Substitutions in a minibinder against a protein adenylyltransferase

The starting design is a helical minibinder of 86 residues that sets its first, second and fourth helices against a protein adenylyltransferase.

Target: MMKFNEIKQMLAEHKQELKDKFRVKEIGVFGSYIRGKETEKSDVDMLVEFYGPPGWEFIDLEDYLSNLIGVKVDLVMKTALKPRIGKHILREVQYI

Starting binder: SLEKELQEFIILLIQLDKLDIRERVVKETGDKGEILKAIKRIASLYRKEIERKIEKNPGFKKYAEAFKRSKSNQEFKKYVKKELAK

In silico complex, binder last:
Amino acid sequence: MMKFNEIKQMLAEHKQELKDKFRVKEIGVFGSYIRGKETEKSDVDMLVEFYGPPGWEFIDLEDYLSNLIGVKVDLVMKTALKPRIGKHILREVQYI
Amino acid sequence: SLEKELQEFIILLIQLDKLDIRERVVKETGDKGEILKAIKRIASLYRKEIERKIEKNPGFKKYAEAFKRSKSNQEFKKYVKKELAK
Repeated sequence: MMKFNEIKQMLAEHKQELKDKFRVKEIGVFGSYIRGKETEKSDVDMLVEFYGPPGWEFIDLEDYLSNLIGVKVDLVMKTALKPRIGKHILREVQYI
Repeated sequence: SLEKELQEFIILLIQLDKLDIRERVVKETGDKGEILKAIKRIASLYRKEIERKIEKNPGFKKYAEAFKRSKSNQEFKKYVKKELAK
């Protein structure tokens, strides 16, 4: 089972590809993996922002990240409403 | 374009589904604070936006219904692309 620091490293190593292929502006990890409460079946929660509105690349990116990490990734977009969610979630999220 | 609008609609469906799952998890852990309130508020806004998009384009309703039955987002994407190719 991959731990949070290993996930961070793998994302950092692929950061340019995420930007170039998927138009990822920013990506971070939150949820059980940050809190150390993950199990073998826990999804990895990731928060993503794109340079512009995504189309199919959102679905393709979630699948790409799941294959890269070897664990199911639950990809969440920052939204137009992030200020209403954002303070609490943003305090938790660790960006790569 | 209609395909771009459909893609935006589908992303709303996906994001709402993720928020509904998180709401259940937060409730089961007993967390009643600001995270739960934020999740509920955003989910409500997504539901309203989804309703508005279906009103504008009633043909989107079948995709919302098919999404509920899909087993993965990639399977759903394949379904949508097949329907658009008709």

Helix 1 runs past the target's Trp56, Phe58 and Met77 toward the acidic Asp45, Glu62 and Asp74. Helix 4 meets target Trp56, Ile59 and Asp60, while helix 2 reaches target Leu81, Ile85 and His88. All structures and binding effects described here are computed, not measured.

1. K4L/Q74M/K77R changes the binder's Lys4, which grazes target Pro53 and Pro54, along with Gln74 and Lys77, which make a hydrogen bond and a salt bridge, respectively, to target Asp60. This binder should bind less avidly than the starting design, which remains the lead. It cannot be placed reliably on the target, so the cause is unclear.

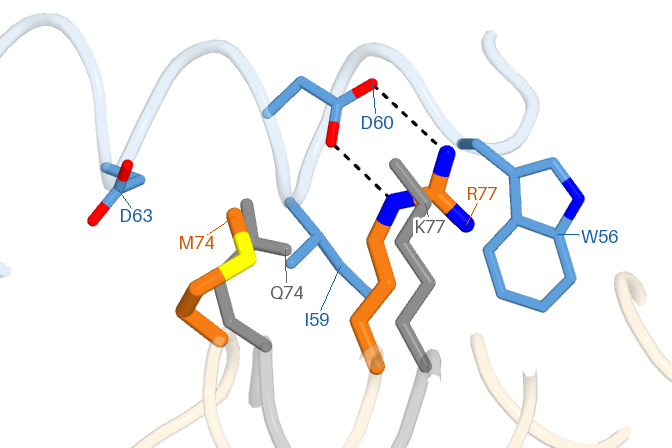
K77R and Q74M near target Trp56, Ile59, Asp60 and Asp63, with old side chains gray, new ones orange and target residues blue. Here and below, any dashes link polar atoms that lie close in one sampled model; the text goes by what most predictions agree on, which may be fewer bonds.

2. Q15D replaces a helix 1 glutamine that rests against target Met77 and hydrogen-bonds to its backbone. Affinity is estimated to be higher, and this variant becomes the current lead. The shorter aspartate only brushes target Met77 and Ala80, while helix 2 rearranges its contacts around target Lys82, Arg84 and Ile85. The local contacts do not explain the gain.

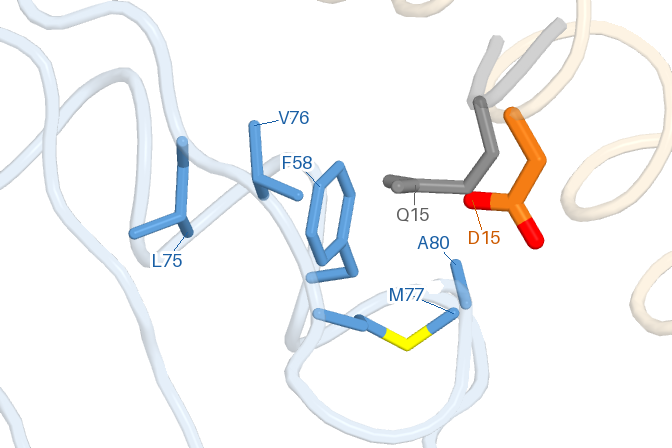
Q15D beside target Met77 and Ala80.

3. S44K alters a helix 2 serine with no lasting target contact. The substitution is predicted to make the binder less potent than the current lead and is dropped. The lysine finds no partner either, leaving no evident reason at the interface.

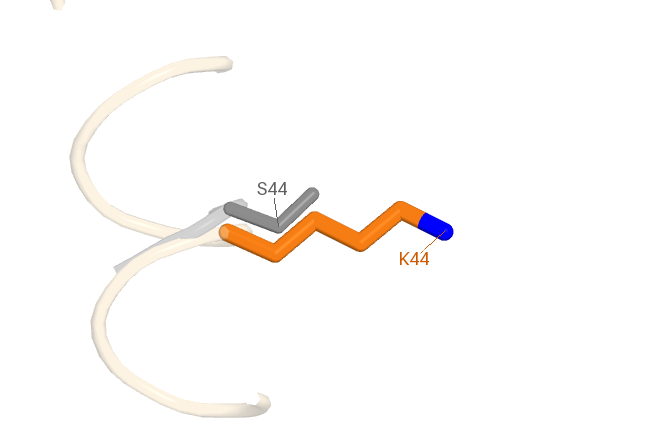
S44K, with no target residue near enough to draw.

4. K4R/E8Y/I11V/I42A changes the binder's Lys4 and Glu8, neither steadily engaged, plus Ile11, against target Phe58 and Met77, and Ile42, against target Lys82 and Ile85. The variant shows better predicted binding and takes the lead. In a shifted pose, Arg4 pairs with target Glu57 and hydrogen-bonds to the Pro53 backbone, despite the like charge of target Arg23 nearby. Tyr8 covers target Pro53, Pro54 and Met77, Val11 adds target Pro54 and Gly55, and Ala42 makes little contact. A broader grip by helix 1 plausibly accounts for the gain, though no single substitution can be credited.

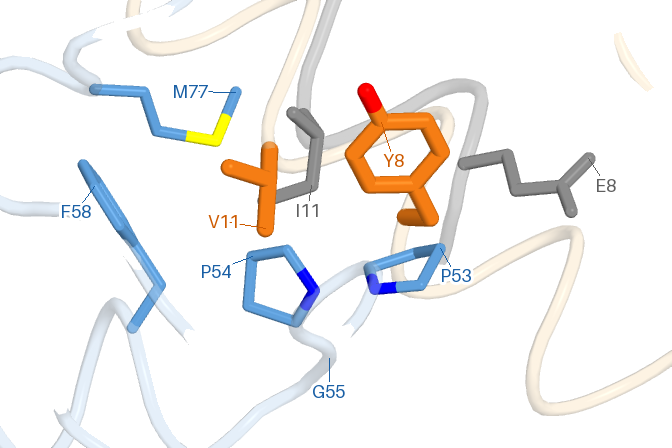
I11V and E8Y beside target Pro53, Pro54, Phe58 and Met77.

5. Q7Y/L19I/R22L/Y46E replaces the binder's Gln7, hydrogen-bonded to the target's Trp56 backbone; the unengaged Leu19; Arg22, paired with target Asp45; and Tyr46, against target Met77 and Ala80. The variant is computed to bind far less strongly than the current lead and is discarded. No dependable pose emerges. Giving up both the hydrogen bond and the ion pair could be responsible.

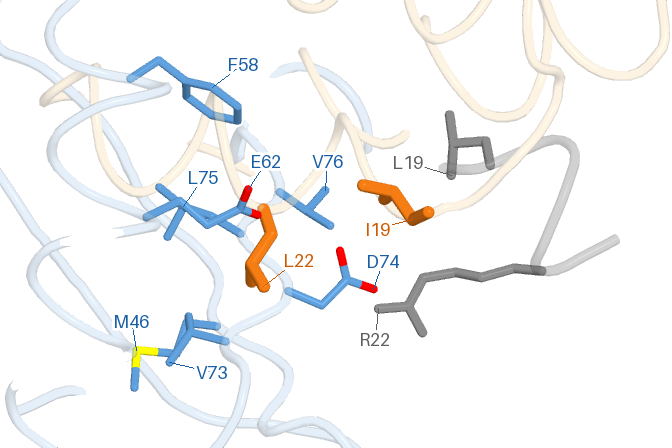
R22L and L19I laid onto the earlier pose, near target Phe58, Glu62 and Asp74.

6. Y8D removes the binder's ring from target Pro53, Pro54 and Met77. It is predicted to hinder binding, so Tyr8 stays. The aspartate just reaches target Pro54, the pose shifts, and binder Arg4 loses target Glu57. Prolines offer a nonpolar face that probably suits an aromatic ring better than a small carboxylate.

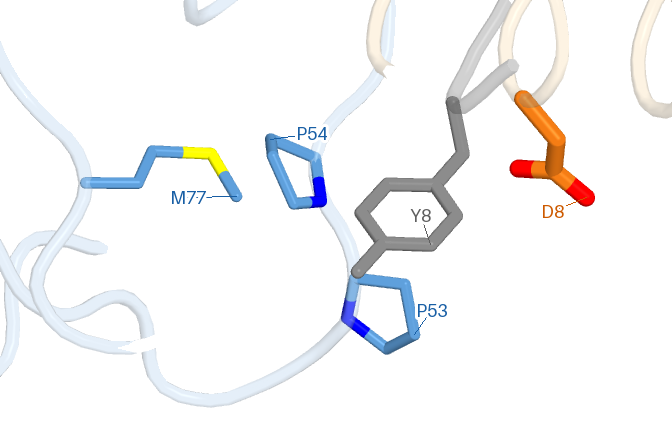
Y8D beside target Pro53, Pro54 and Met77.

7. D15V/V26P/Y46R changes the binder's Asp15, now touching target Val76 and hydrogen-bonded to the Met77 backbone; Val26, a loop residue without steady contact; and Tyr46, against target Met77 and Ala80. This binder should bind more avidly and becomes the current lead. Val15 lies against target Met77, Arg46 hydrogen-bonds to the target's Ala80 backbone, and binder Lys27 gains salt bridges to target Asp45 and Asp74. Pro26 stays off the target but may steady the loop carrying Lys27; the contributions cannot be separated.

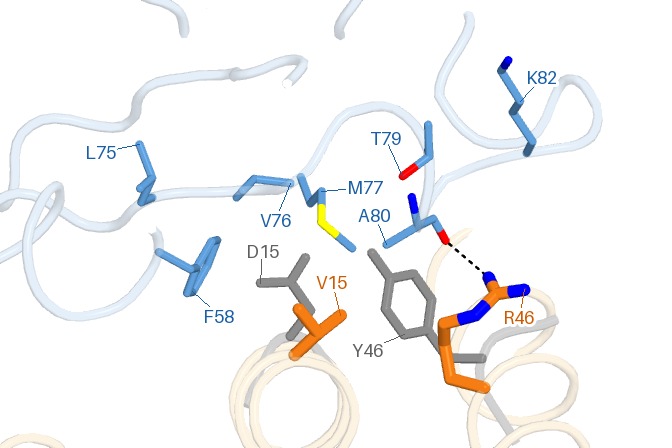
D15V and Y46R near target Val76, Met77 and Ala80.

8. R4K/Y8H/I10V/R46Y alters the binder's Arg4 and Tyr8 at the target's Pro53–Glu57 stretch, Ile10 on target Trp56, and Arg46 at target Ala80. Affinity is estimated to be lower than that of the current lead, which stands. Lys4 disengages, His8 keeps only target Pro53, and Tyr46 lacks the backbone hydrogen bond, while Val10 still meets target Trp56. The lost arginine interactions may well contribute.

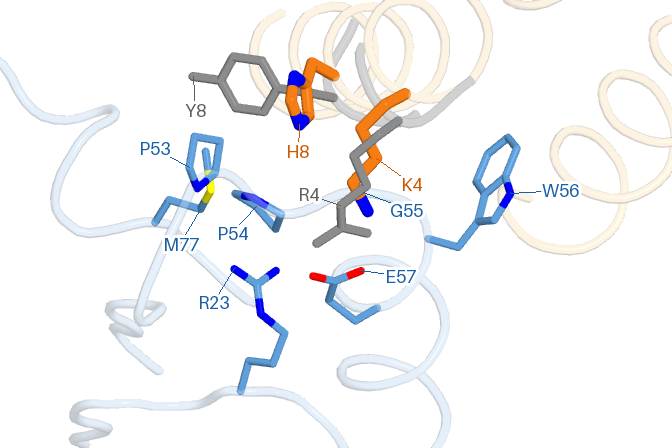
R4K and Y8H near target Pro53, Pro54 and Glu57.

9. A38S adds a hydroxyl to a helix 2 alanine with no steady target contact. It should leave the binder about as potent as the current lead and is not adopted. The serine merely skims target Ile85, apparently too lightly to matter.

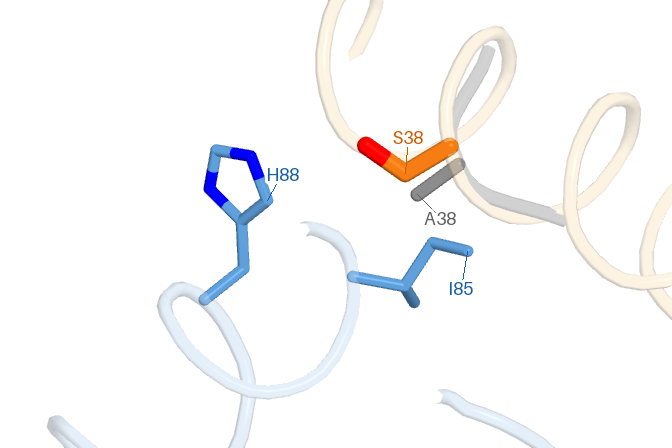
A38S near target Ile85 and His88.

10. K77F replaces the binder lysine that lies along target Trp56 and pairs with Asp60. The variant shows poorer predicted binding, and Lys77 is kept. The phenylalanine contacts target Trp56 and Ile59 but cannot form the salt bridge, and binder Val11 and Val15 lose some contacts. Extra nonpolar surface seems a poor trade for that charge pair.

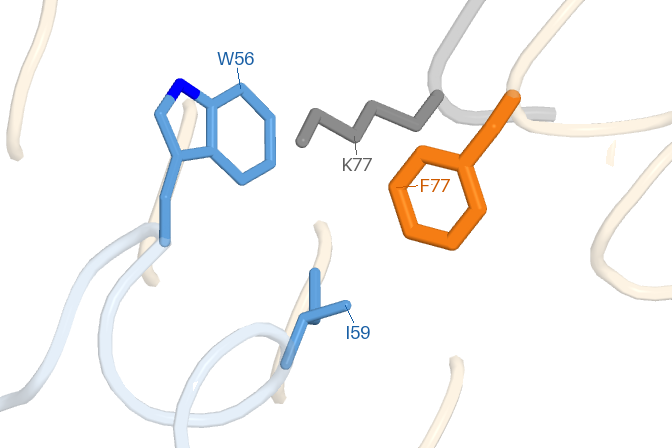
K77F beside target Trp56 and Ile59, with the old binder laid onto the new pose.

11. N73G removes a helix 4 side chain that rests on target Ile59. The variant is computed to bind far less strongly than the current lead and is set aside. Glycine hardly reaches target Ile59, and its flexibility may also loosen the helix, which could explain so large an effect.

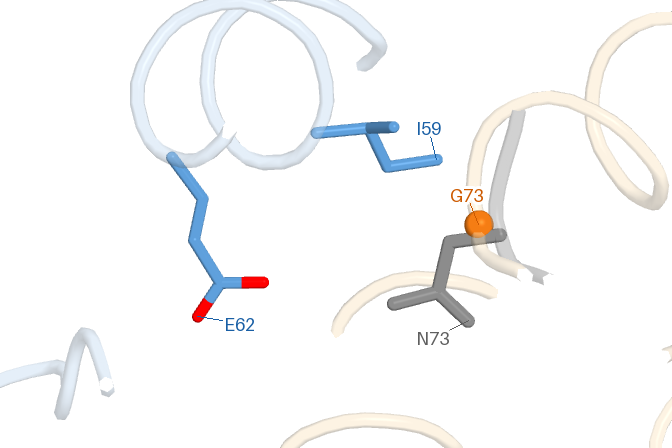
N73G near target Ile59 and Glu62.

12. I10V trims a methyl group from the binder residue against target Trp56. It is predicted to be roughly binding-neutral, and the lead retains Ile10. Valine preserves the contact, suggesting that either branched side chain suffices and that the setback in variant 8 came from its other substitutions.

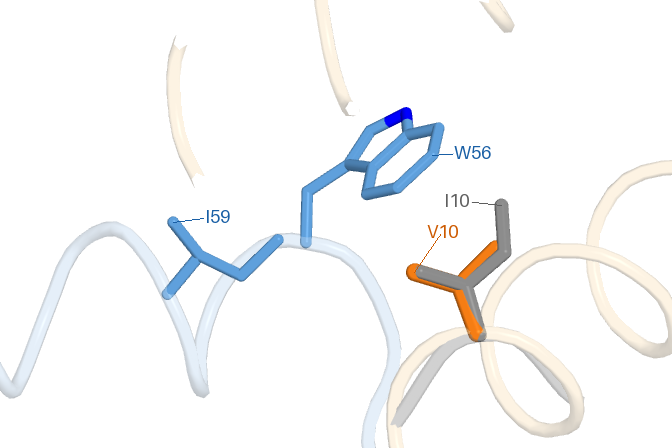
I10V beside target Trp56 and Ile59.

13. A38M/R41A/R46H/K77R changes the binder's unengaged Ala38 and Arg41, Arg46 at the target's Ala80 backbone, and Lys77 at target Trp56 and Asp60. This binder should bind less avidly than the current lead and is not pursued. Met38 reaches target Ile89, Ala41 remains free, and Arg77 keeps the lysine's partners. However, His46 lacks the backbone hydrogen bond and binder Gln74 loses target Asp60 and Asp63, either of which might be costly.

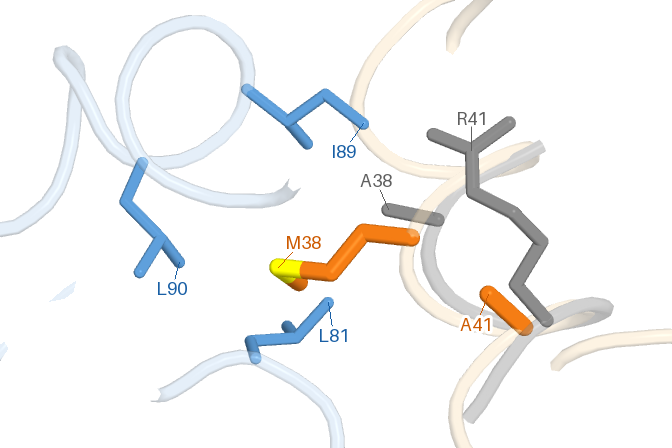
A38M and R41A near target Leu81, Ile89 and Leu90, with the old binder laid onto the new pose.

14. K18F replaces a binder lysine that lies against target Phe58 and Leu75 and pairs with Glu62 and Asp74. Affinity is estimated to be lower, so the lead is unchanged. The ring sits against target Asp74 and Val76, and binder Arg22 and Lys27 also lose their bridges to target Asp74. A bulky, neutral group probably disrupts the whole charged network.

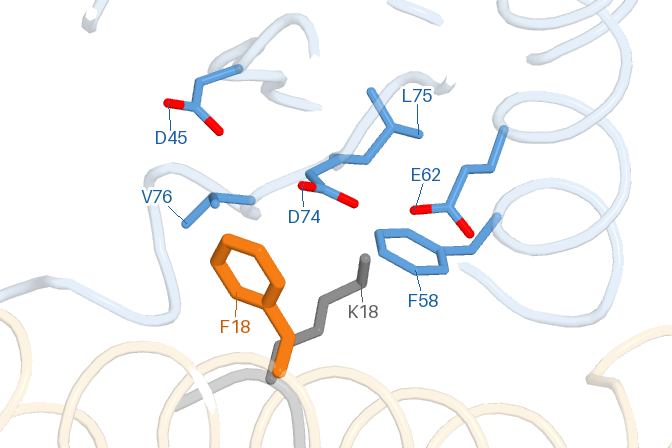
K18F among target Phe58, Glu62, Asp74 and Val76.

15. I10K/K27L/A38I alters the binder's Ile10 on target Trp56, Lys27 among target Asp43, Asp45 and Asp74, and the unengaged Ala38. Together these are predicted to make the binder far less potent, and none is kept. The complex cannot be modelled with confidence. Adding charge at a nonpolar contact while removing it from an acidic patch is a plausible cause.

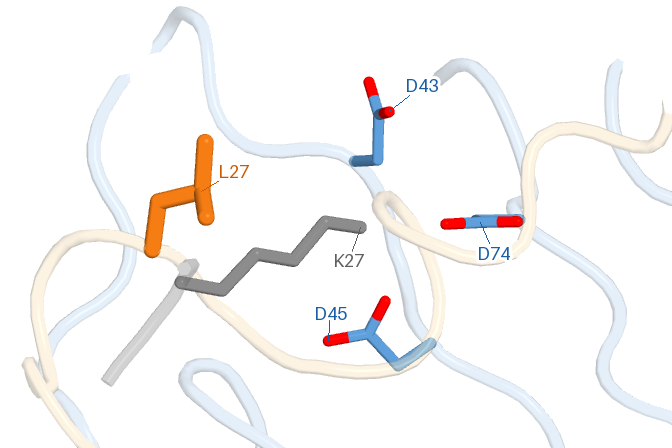
K27L laid onto the earlier pose, near target Asp43, Asp45 and Asp74.

16. A38T puts a branched, polar side chain in place of the binder's unengaged alanine. The variant shows essentially unchanged predicted binding, and Ala38 stays. Threonine meets target Ile85 and Gly86, but contact at this edge appears to add little.

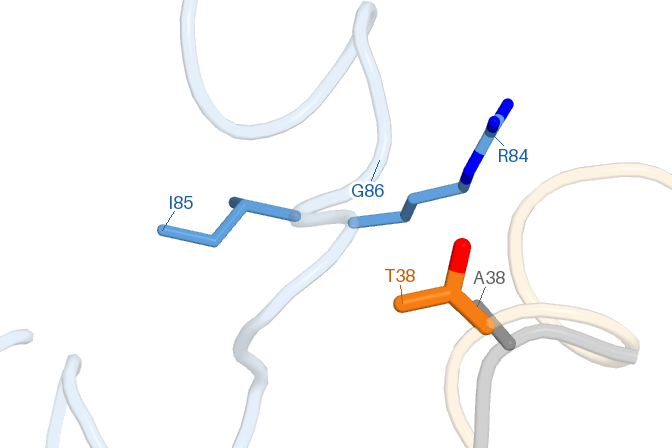
A38T near target Arg84, Ile85 and Gly86.

17. R4K/Y8R/I10V/A42I changes the binder's Arg4 at target Pro53 and Glu57, Tyr8 over the target's prolines, Ile10 on target Trp56, and Ala42 against target Leu81. The variant is computed to bind less strongly than the current lead and is dropped. Lys4 again disengages, Arg8 keeps only target Pro53, and Val10 holds its contact. Ile42 reaches target Lys82 and Ile85, while binder Arg46 leaves target Ala80. The losses echo variant 8 and may share its explanation.

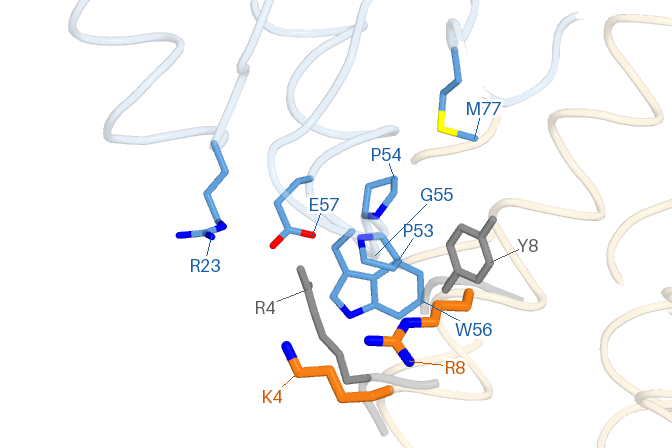
Y8R and R4K near target Pro53, Pro54 and Glu57.

18. Y8H/R22K/I35K/A42M replaces the binder's Tyr8 over target Pro53 and Pro54, Arg22 at target Asp45 and Asp74, Ile35 against target His88, and Ala42 against target Leu81. The combination is predicted to hinder binding, and the lead holds. Lys35 and Met42 keep their partners, but His8 engages only target Pro53, albeit with a backbone hydrogen bond. Lys22 retains only target Asp74, and binder Lys27 loses target Asp45 and Asp74. Thinner charge pairing is a likely contributor.

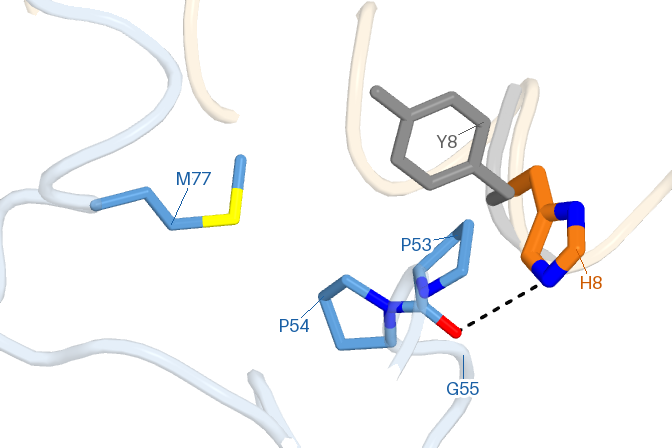
Y8H near target Pro53 and Pro54.

The best design overall is variant 7, which differs from the start by K4R/E8Y/I11V/Q15V/V26P/I42A/Y46R. Its interface is modelled confidently, and it is predicted to bind far better than the starting design.

Final binder: SLERELQYFIVLLIVLDKLDIRERVPKETGDKGEILKAIKRAASLRRKEIERKIEKNPGFKKYAEAFKRSKSNQEFKKYVKKELAK

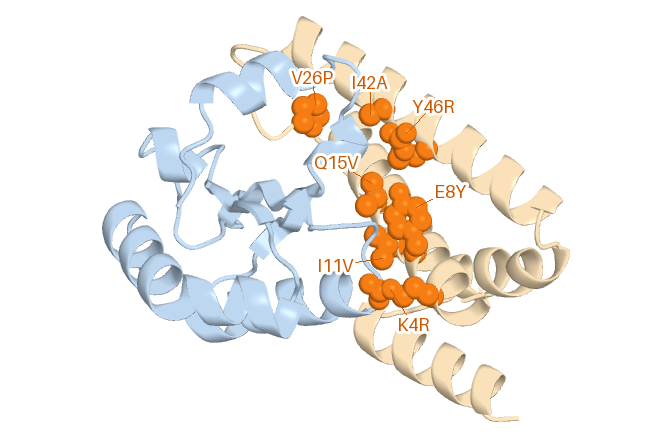
The final complex, with the target pale blue, the binder pale orange and side chains that differ from the start as orange spheres.

Against this target, the predictions favor a nonpolar center flanked by complementary charges. On the binder, that means an aromatic ring at position 8 over target Pro53 and Pro54, isoleucine or valine at 10 against target Trp56, and compact hydrophobic residues at 11, 14 and 15 along target Phe58, Ile59 and Met77. They favor Lys18, Arg22 and Lys27 facing the target's acidic patch around Asp74, Lys77 paired with target Asp60, and Asn73 against target Ile59. Arginines at binder positions 4 and 46 and the backbone hydrogen bond from Gln7 also look worth keeping, though they were only changed in combinations. Small residues at binder position 38 appear interchangeable. The changes to avoid, on these predictions, are aspartate at 8, glycine at 73, and nonpolar replacements for the basic residues that meet the target's carboxylates.